# Designing a nanobody against human riboflavin kinase

The target is human riboflavin kinase: MRHLPYFCRGQVVRGFGRGSKQLGIPTANFPEQVVDNLPADISTGIYYGWASVGSGDVHKMVVSIGWNPYYKNTKKSMETHIMHTFKEDFYGEILNVAIVGYLRPEKNFDSLESLISAIQGDIEEAKKRLELPEHLKIKEDNFFQVSKSKIMNGH

The starting nanobody, numbered sequentially rather than by an antibody scheme: EVQLVESGGGLVQPGGSLTLSCAASGFLIIFFDMAWYRQAPGKKRELVAYIDDDGDTDYMKSVKGRFTISRDNAKNSVYLQMNSLRAEDTAVYYCAAIFRFYGFRYWGQGTLVTVSS

Modelled complex:
């Protein structure tokens, strides 16, 4: 993908659709403005990369890029699952994301069970791919270091 | 087996009211956002009303103030109260269960609402 790695950050907002948290797959959402800035040629699909919250550590993540149900398929959606168990919700914190790879296109599922199986498989594949040296370099990118410095400096 | 079964559609005069019901079986709606969509002849299916798993709601502009979506997780059911109906509300209404991560949905079969003199 010629637009990867792609970096974005924004304040975590409360999105609709928190059912995935109850199933152990919580997601973090960006404001609409951040999602609107996605390059037009970043297609819908399943992606992987790195994420941090505030000044926190950088974790592996999976992100689903699809169409927003509220905007008549004219706006993309972006649902990020960070592979880390946070003690508390972090709405209002800054979410920092680097999308480094494309996993696969969207596909249809006949059941919630088959969907969850696919999500777990994508998580395992993303974990493997994120150990590649070219992706590990992005974990240490200045993008994530500036986030830590900016938050800790508080002025 | 997973099903969403809509009921309560019918013929009603302009200004009238209907209550649509959607009963889910084979899964628990507590894991889903729930929505009503509608499709008029020759038109694309459109989102009418949405209720998340916390009970927060949103509505399309033309129905706000006239329609109310609600959910009863104990009865595994979702409702659409439709008041002050207009001819433009004539459509097949579909219930949907939405799991936003990965864009997954279950769909109902639809129930017809006709608003006519």
């Amino acid at each position: 993908m010629r637009h990867l790695p792609y970096f974005c950050r924004g304040q975590v907002v409360r999105g609709f659709g928190r059912g995935s948290k109850q199933l152990g797959i919580p997601t973090a959402n960006f404001p609409e403005q951040v999602v609107d800035n996605l390059p037009a040629d970043i297609s819908t699909g399943i992606y992987y990369g790195w994420a941090s919250v505030g000044s926190g550590d950088v974790h592996k993540m999976v992100v689903s890029i699809g169409w927003n149900p509220y905007y008549k398929n004219t706006k993309k959606s972006m649902e990020t699952h960070i592979m880390h168990t946070f003690k508390e919700d972090f709405y209002g914190e800054i979410l920092n994301v680097a999308i480094v790879g494309y996993l696969r296109p969207e596909k249809n599922f006949d059941s919630l069970e088959s969907l969850i199986s696919a999500i777990q498989g994508d998580i395992e594949e993303a974990k493997k791919r994120l150990e590649l040296p070219e992706h590990l370099k992005i974990k240490e990118d200045n993008f994530f270091q500036v986030s830590k410095s900016k938050i800790m400096n508080g002025h | 087996e997973v099903q969403l079964v809509e009921s309560g559609g019918g013929l009603v005069q302009p200004g009238g009211s209907l209550t649509l019901s959607c009963a889910a079986s084979g899964f628990l709606i507590i894991f889903f956002d729930m929505a009503w969509y509608r499709q008029a002849p020759g038109k694309k299916r459109e989102l009418v009303a949405y209720i998340d798993d916390d009970g927060d709601t949103d509505y399309m502009k033309s129905v706000k103030g006239r329609f109310t979506i609600s959910r009863d997780n104990a009865k595994n059911s979702v409702y659409l109260q439709m008041n002050s109906l207009r001819a433009e509300d004539t459509a097949v209404y579909y219930c949907a269960a939405i799991f936003r991560f990965y864009g997954f949905r279950y769909w109902g079969q639809g129930t017809l609402v006709t608003v006519s003199s």

All structures and binding outcomes here are computational predictions, and none has been measured.

## Variant 1

The binder receives three mutations: F to Y at position 31 in CDR1, D to S at position 56 in CDR2, and G to N at position 103 in CDR3. F31 rests against target Q22 and L23, D56 grazes target R14, and G103 has no consistent partner.

Predicted affinity increases, and all three are carried forward. Y31 keeps the same partners, S56 brushes target F16, and N103 just reaches target W67 and E106. These small differences do not reveal which mutation helps.

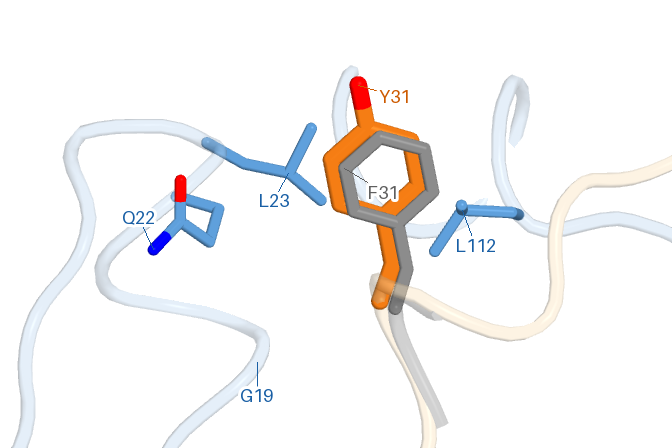
F to Y at position 31, with the old side chain gray, the new one orange, and target G19, Q22, L23 and L112 blue. These views use one predicted model apiece and draw its polar contacts as dashes; a bond that most other predictions lack is treated as absent in the text.

## Variant 2

CDR3 takes R to M at position 100 and N to Y at position 103. R100 lies against target F16 and G17 and forms a salt bridge with E79, while N103 skims target W67 and E106.

Predicted affinity is essentially unchanged, and neither mutation is kept. M100 contacts target F16, P69, Y70 and E79, and Y103 hydrogen-bonds to the target backbone at S64, G66 and S77. The new bonds may offset the lost salt bridge.

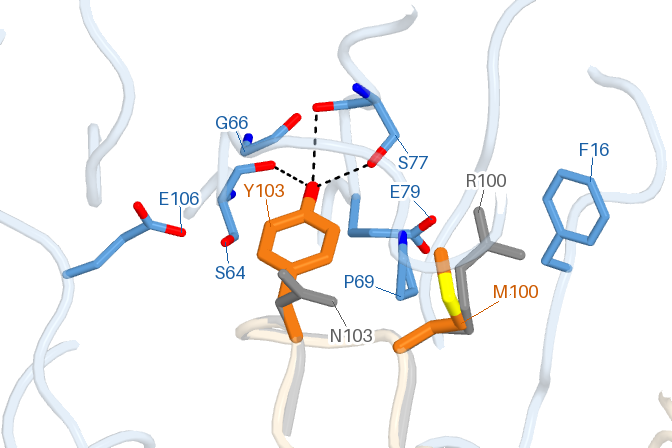
R to M at position 100 and N to Y at position 103, near target F16, S64, G66, S77 and E79.

## Variant 3

The mutation is D to E at position 53 in CDR2. D53 touches target R18 and hydrogen-bonds to the backbone of G19.

The variant is predicted to bind about as tightly as the best design so far, so D53 stays. The longer glutamate bonds to target R18 instead, while binder D33 loses its bond to target G17. Contacts seem to be exchanged without net benefit.

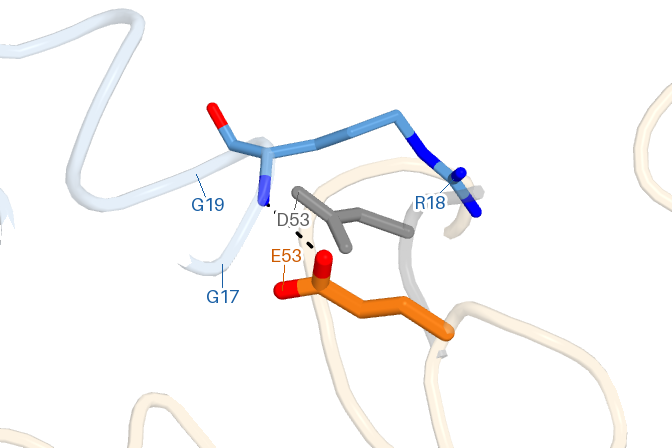
D to E at position 53, beside target G17, R18 and G19.

## Variant 4

This variant combines D to W at position 52 in CDR2 with F to H at position 101 and N to V at position 103 in CDR3. D52 touches target F16, and N103 grazes target W67 and E106. F101 sits among target I25, T27, S64, E79, H81 and I119.

The combination is predicted to destabilize the complex greatly and is discarded. No reliable binding arrangement emerges, so new contacts cannot be described. Polar histidine may suit the pocket around F101 poorly, but any of the three mutations could be responsible.

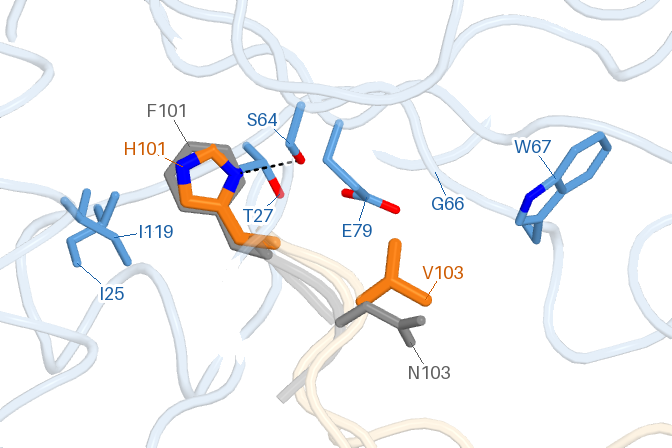
F to H at position 101 and N to V at position 103, with target I25, T27, S64, W67, E79 and I119.

## Variant 5

CDR2 receives D to E at position 52, where the aspartate lies against target F16.

Predicted affinity stays about level, and D52 is retained. E52 forms a salt bridge with target R14, but binder Y31 and Y102 lose contact with target Q22 and F109, respectively. The added charge pair may only compensate for lost packing.

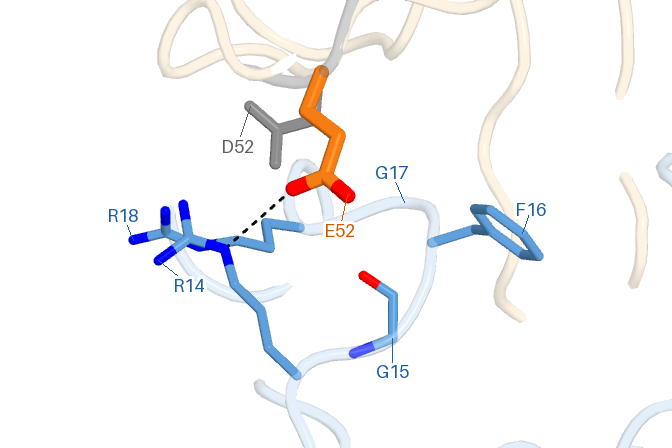
D to E at position 52, near target R14, F16 and R18.

## Variant 6

The mutations are D to K at position 52, S to D at position 56, and F to T at position 99. D52 and, faintly, S56 touch target F16. F99, in CDR3, nestles against target S20, L23, L112 and L115.

This variant is predicted to bind more weakly and is dropped. The binder shifts: K52 meets target Y70, D56 has no stable partner, and T99 only brushes target L23. Threonine is probably too small to replace a ring among leucines, although the charge changes may also contribute.

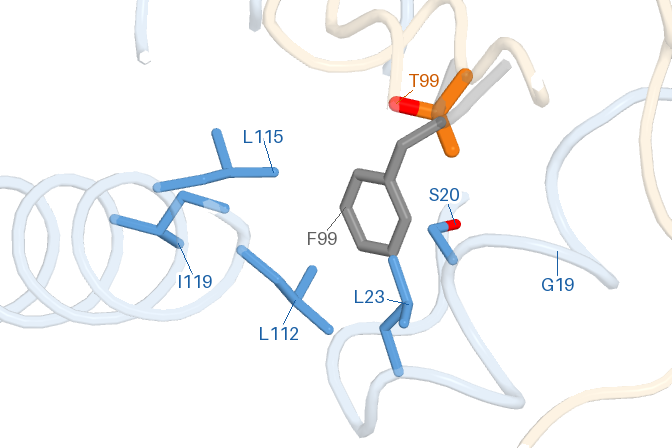
F to T at position 99, among target S20, L23, L112 and L115.

## Variant 7

The end of CDR3 takes R to Y at position 105 and Y to W at position 106. R105 makes glancing contact with target P69. Y106 rests on target S111 and hydrogen-bonds to the backbone of L112.

The pair is predicted to stabilize the complex and joins the best design so far. Y105 settles against target P69, while W106 keeps the contact with target S111 and bonds to the backbone of F109. Aromatic rings often pack well against proline, which may help here, but neither mutation is tested alone.

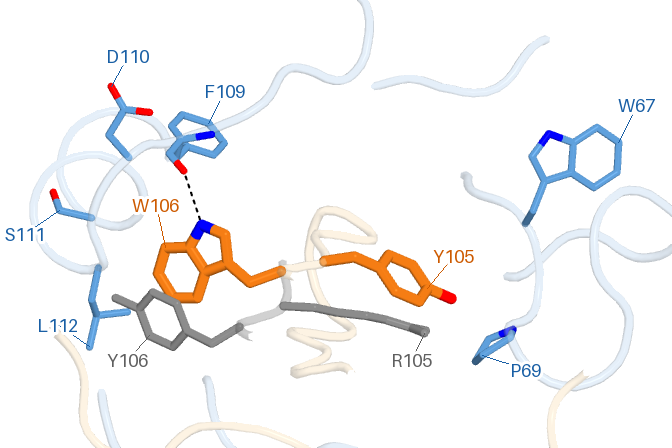
R to Y at position 105 and Y to W at position 106, with target P69, F109, S111 and L112.

## Variant 8

This variant pairs I to R at position 30 in CDR1 with R to P at position 100. The backbone of I30 hydrogen-bonds to target Q22, and R100 now lies against target G17 and P69.

Predicted affinity decreases, so both are set aside. R30 preserves the backbone bond, and P100 touches target F16 and E79. Proline removes a positive charge near that glutamate and constrains the loop, either of which could be costly, though an effect of R30 is not excluded.

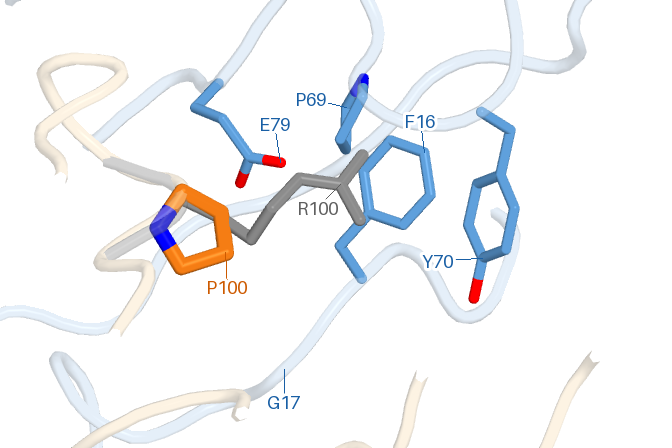
R to P at position 100, near target F16, G17, P69 and E79.

## Variant 9

The binder takes D to N at position 58 in CDR2, R to T at position 100, and Y to R at position 105. D58 contacts target Y70, R100 contacts target G17 and P69, and Y105 also rests on that proline.

Binding is predicted to weaken, and none is kept. N58 still meets target Y70, and T100 hydrogen-bonds to target E79 and the backbone of F16. R105 only skims target W67, P69 and N73. The new bonds may not repay the loss of the arginine at 100 and the ring at 105.

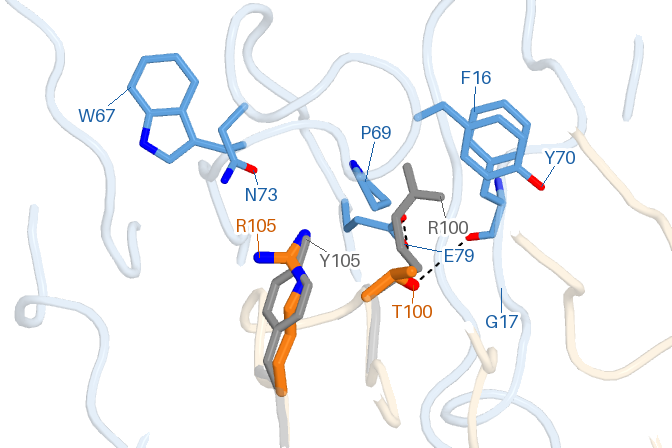
R to T at position 100 and Y to R at position 105, with target F16, W67, P69, N73 and E79.

## Variant 10

R to L at position 100 is made alone, replacing the side chain that touches target G17 and P69.

The variant is predicted to bind more weakly, so R100 remains. L100 keeps both partners and adds target F16 and E79, but cannot pair with the glutamate's charge. This suggests that the site prefers a positive residue. In variant 2, the accompanying Y103 may have masked a similar cost of methionine.

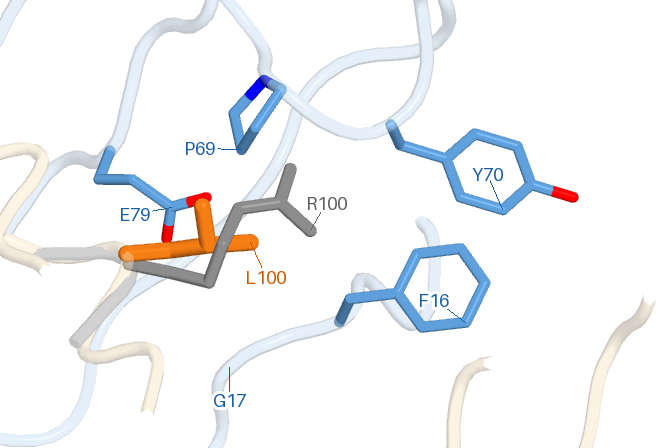
R to L at position 100, beside target F16, G17, P69 and E79.

## Variant 11

The mutation is F to M at position 101. The ring occupies the pocket lined by target I25, T27, S64, E79, H81 and I119.

Predicted affinity falls, and F101 is retained. M101 reaches target V62 but loses I25, T27 and I119. Its backbone bonds to target S64, while that of binder Y102 ceases to. A flexible chain probably fills this pocket less well than a broad, rigid ring.

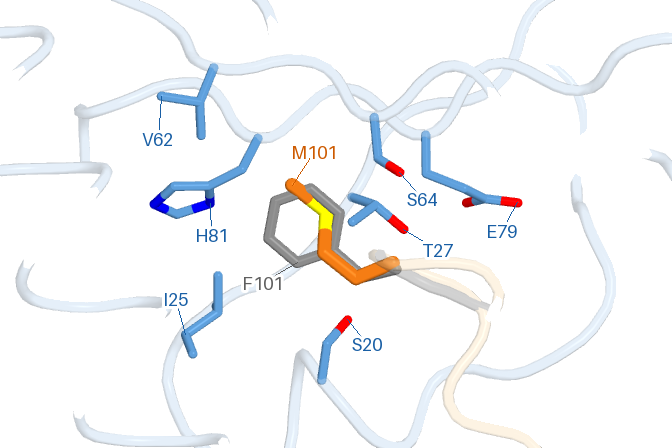
F to M at position 101, among target I25, T27, V62, S64, E79 and H81.

## Variant 12

Each CDR changes: D to H at position 33, Y to I at position 50, and F to Q at position 99. D33 hydrogen-bonds to the target backbone at G17. Y50 lies against target F16, P69 and Y70, and F99 against target G19, S20, L23 and L115.

Predicted affinity decreases sharply, and the variant is discarded. H33 bonds to the target backbone from G17 to G19. Q99 bonds to target S20 but loses L115, and I50 retains only target F16. Extra hydrogen bonds apparently fail to replace the packing of two rings, although the individual effects cannot be separated.

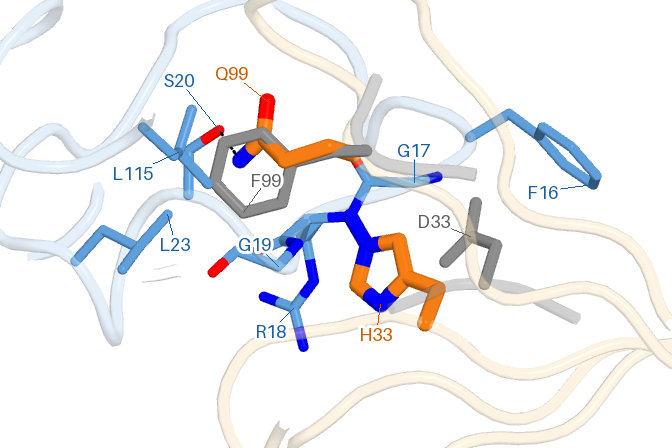
D to H at position 33 and F to Q at position 99, with target G17, R18, G19, S20, L23 and L115.

## Variant 13

Y to F at position 50 removes the hydroxyl from the CDR2 ring that contacts target F16, P69 and Y70.

The mutation is predicted to destabilize the complex and is not kept. F50 still touches target F16 and Y70 but loses P69, and binder D58 separates from target Y70. The hydroxyl may help seat CDR2 against this target loop.

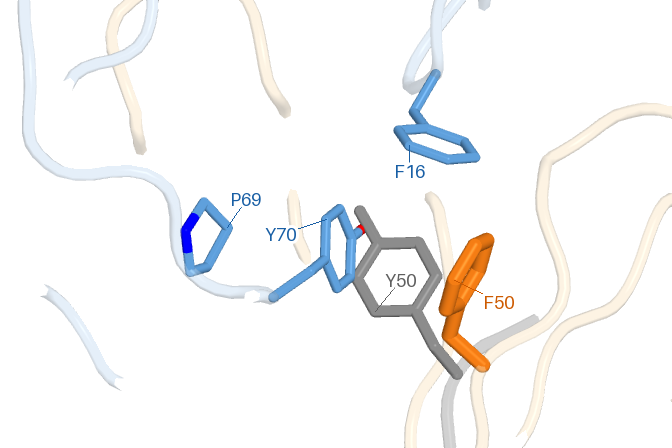
Y to F at position 50, beside target F16, P69 and Y70.

## Variant 14

CDR3 receives N to L at position 103, where the asparagine now rests against target G66.

The variant is predicted to bind much more weakly, so N103 stays. L103 touches target G66 and W67, but binder I30 and D33 lose their hydrogen bonds to the target, and F101 loses contact with target S64. Size alone is an unlikely cause, since tyrosine is tolerated in variant 2. A branched side chain that cannot hydrogen-bond may fit poorly here, which would also agree with the valine in variant 4.

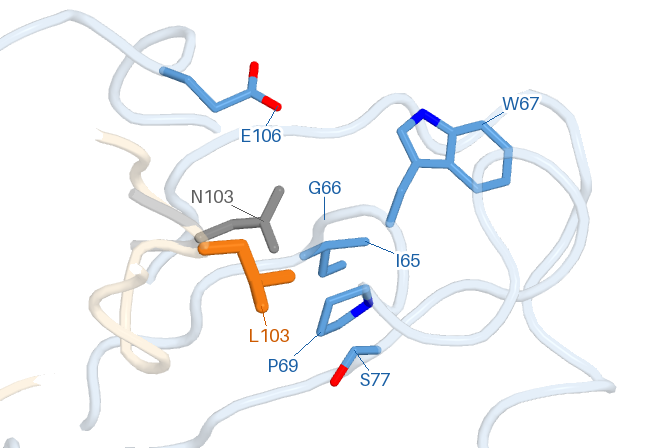
N to L at position 103, near target G66, W67, S77 and E106.

## Variant 15

The mutation is F to V at position 104 in CDR3. In the best design so far, F104 lies against target N108 and F109.

The variant is predicted to bind more tightly and is carried forward. V104 contacts target F109 and L115, and neighboring N103 gains a hydrogen bond to target E106. The smaller hydrophobic side chain may let the loop settle more closely.

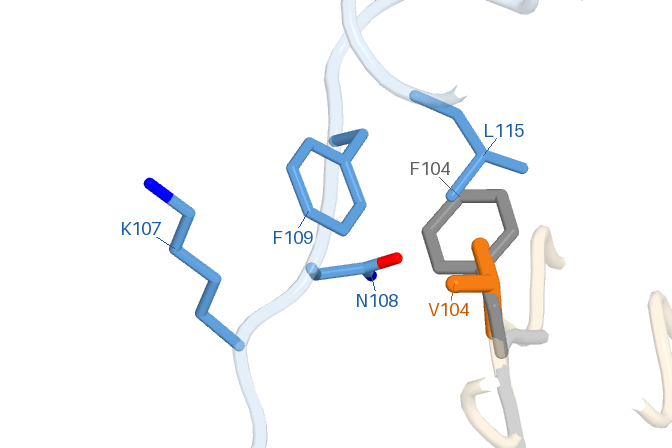
F to V at position 104, with target K107, N108, F109 and L115.

## The resulting design

Variant 15 is the best overall and is predicted to bind far more tightly than the starting nanobody. It carries Y31, S56 and N103 from variant 1, Y105 and W106 from variant 7, and V104.

Its sequence is: EVQLVESGGGLVQPGGSLTLSCAASGFLIIYFDMAWYRQAPGKKRELVAYIDDDGSTDYMKSVKGRFTISRDNAKNSVYLQMNSLRAEDTAVYYCAAIFRFYNVYWWGQGTLVTVSS

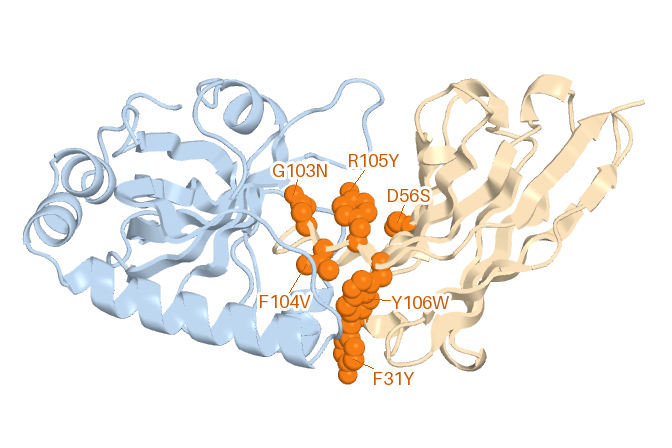
The final complex, with the target pale blue, the binder pale orange, and side chains that differ from the start as orange spheres.

## What this target wants from a binder

The predictions favor an interface built around CDR3 rings. Binder F99 lies against target L23 and L115, F101 fills the pocket around target I25, H81 and I119, and Y102, never mutated here, hydrogen-bonds to target D122. They also favor arginine at binder position 100 near target E79, a hydrogen-bonding side chain at 103, compact valine at 104, and Y105 with W106 as a pair.

Outside CDR3, the favored design keeps tyrosine at position 50 against target F16, P69 and Y70. Binder D33, D53 and D54 make polar contacts with target G17 and R18, and lengthening the acids at 52 or 53 brings no predicted gain.

The predictions argue against leucine at binder position 100 and especially 103, methionine at 101, and removing the hydroxyl at 50. Combinations that replace F99 with a polar residue also lower predicted affinity, even when they add hydrogen bonds.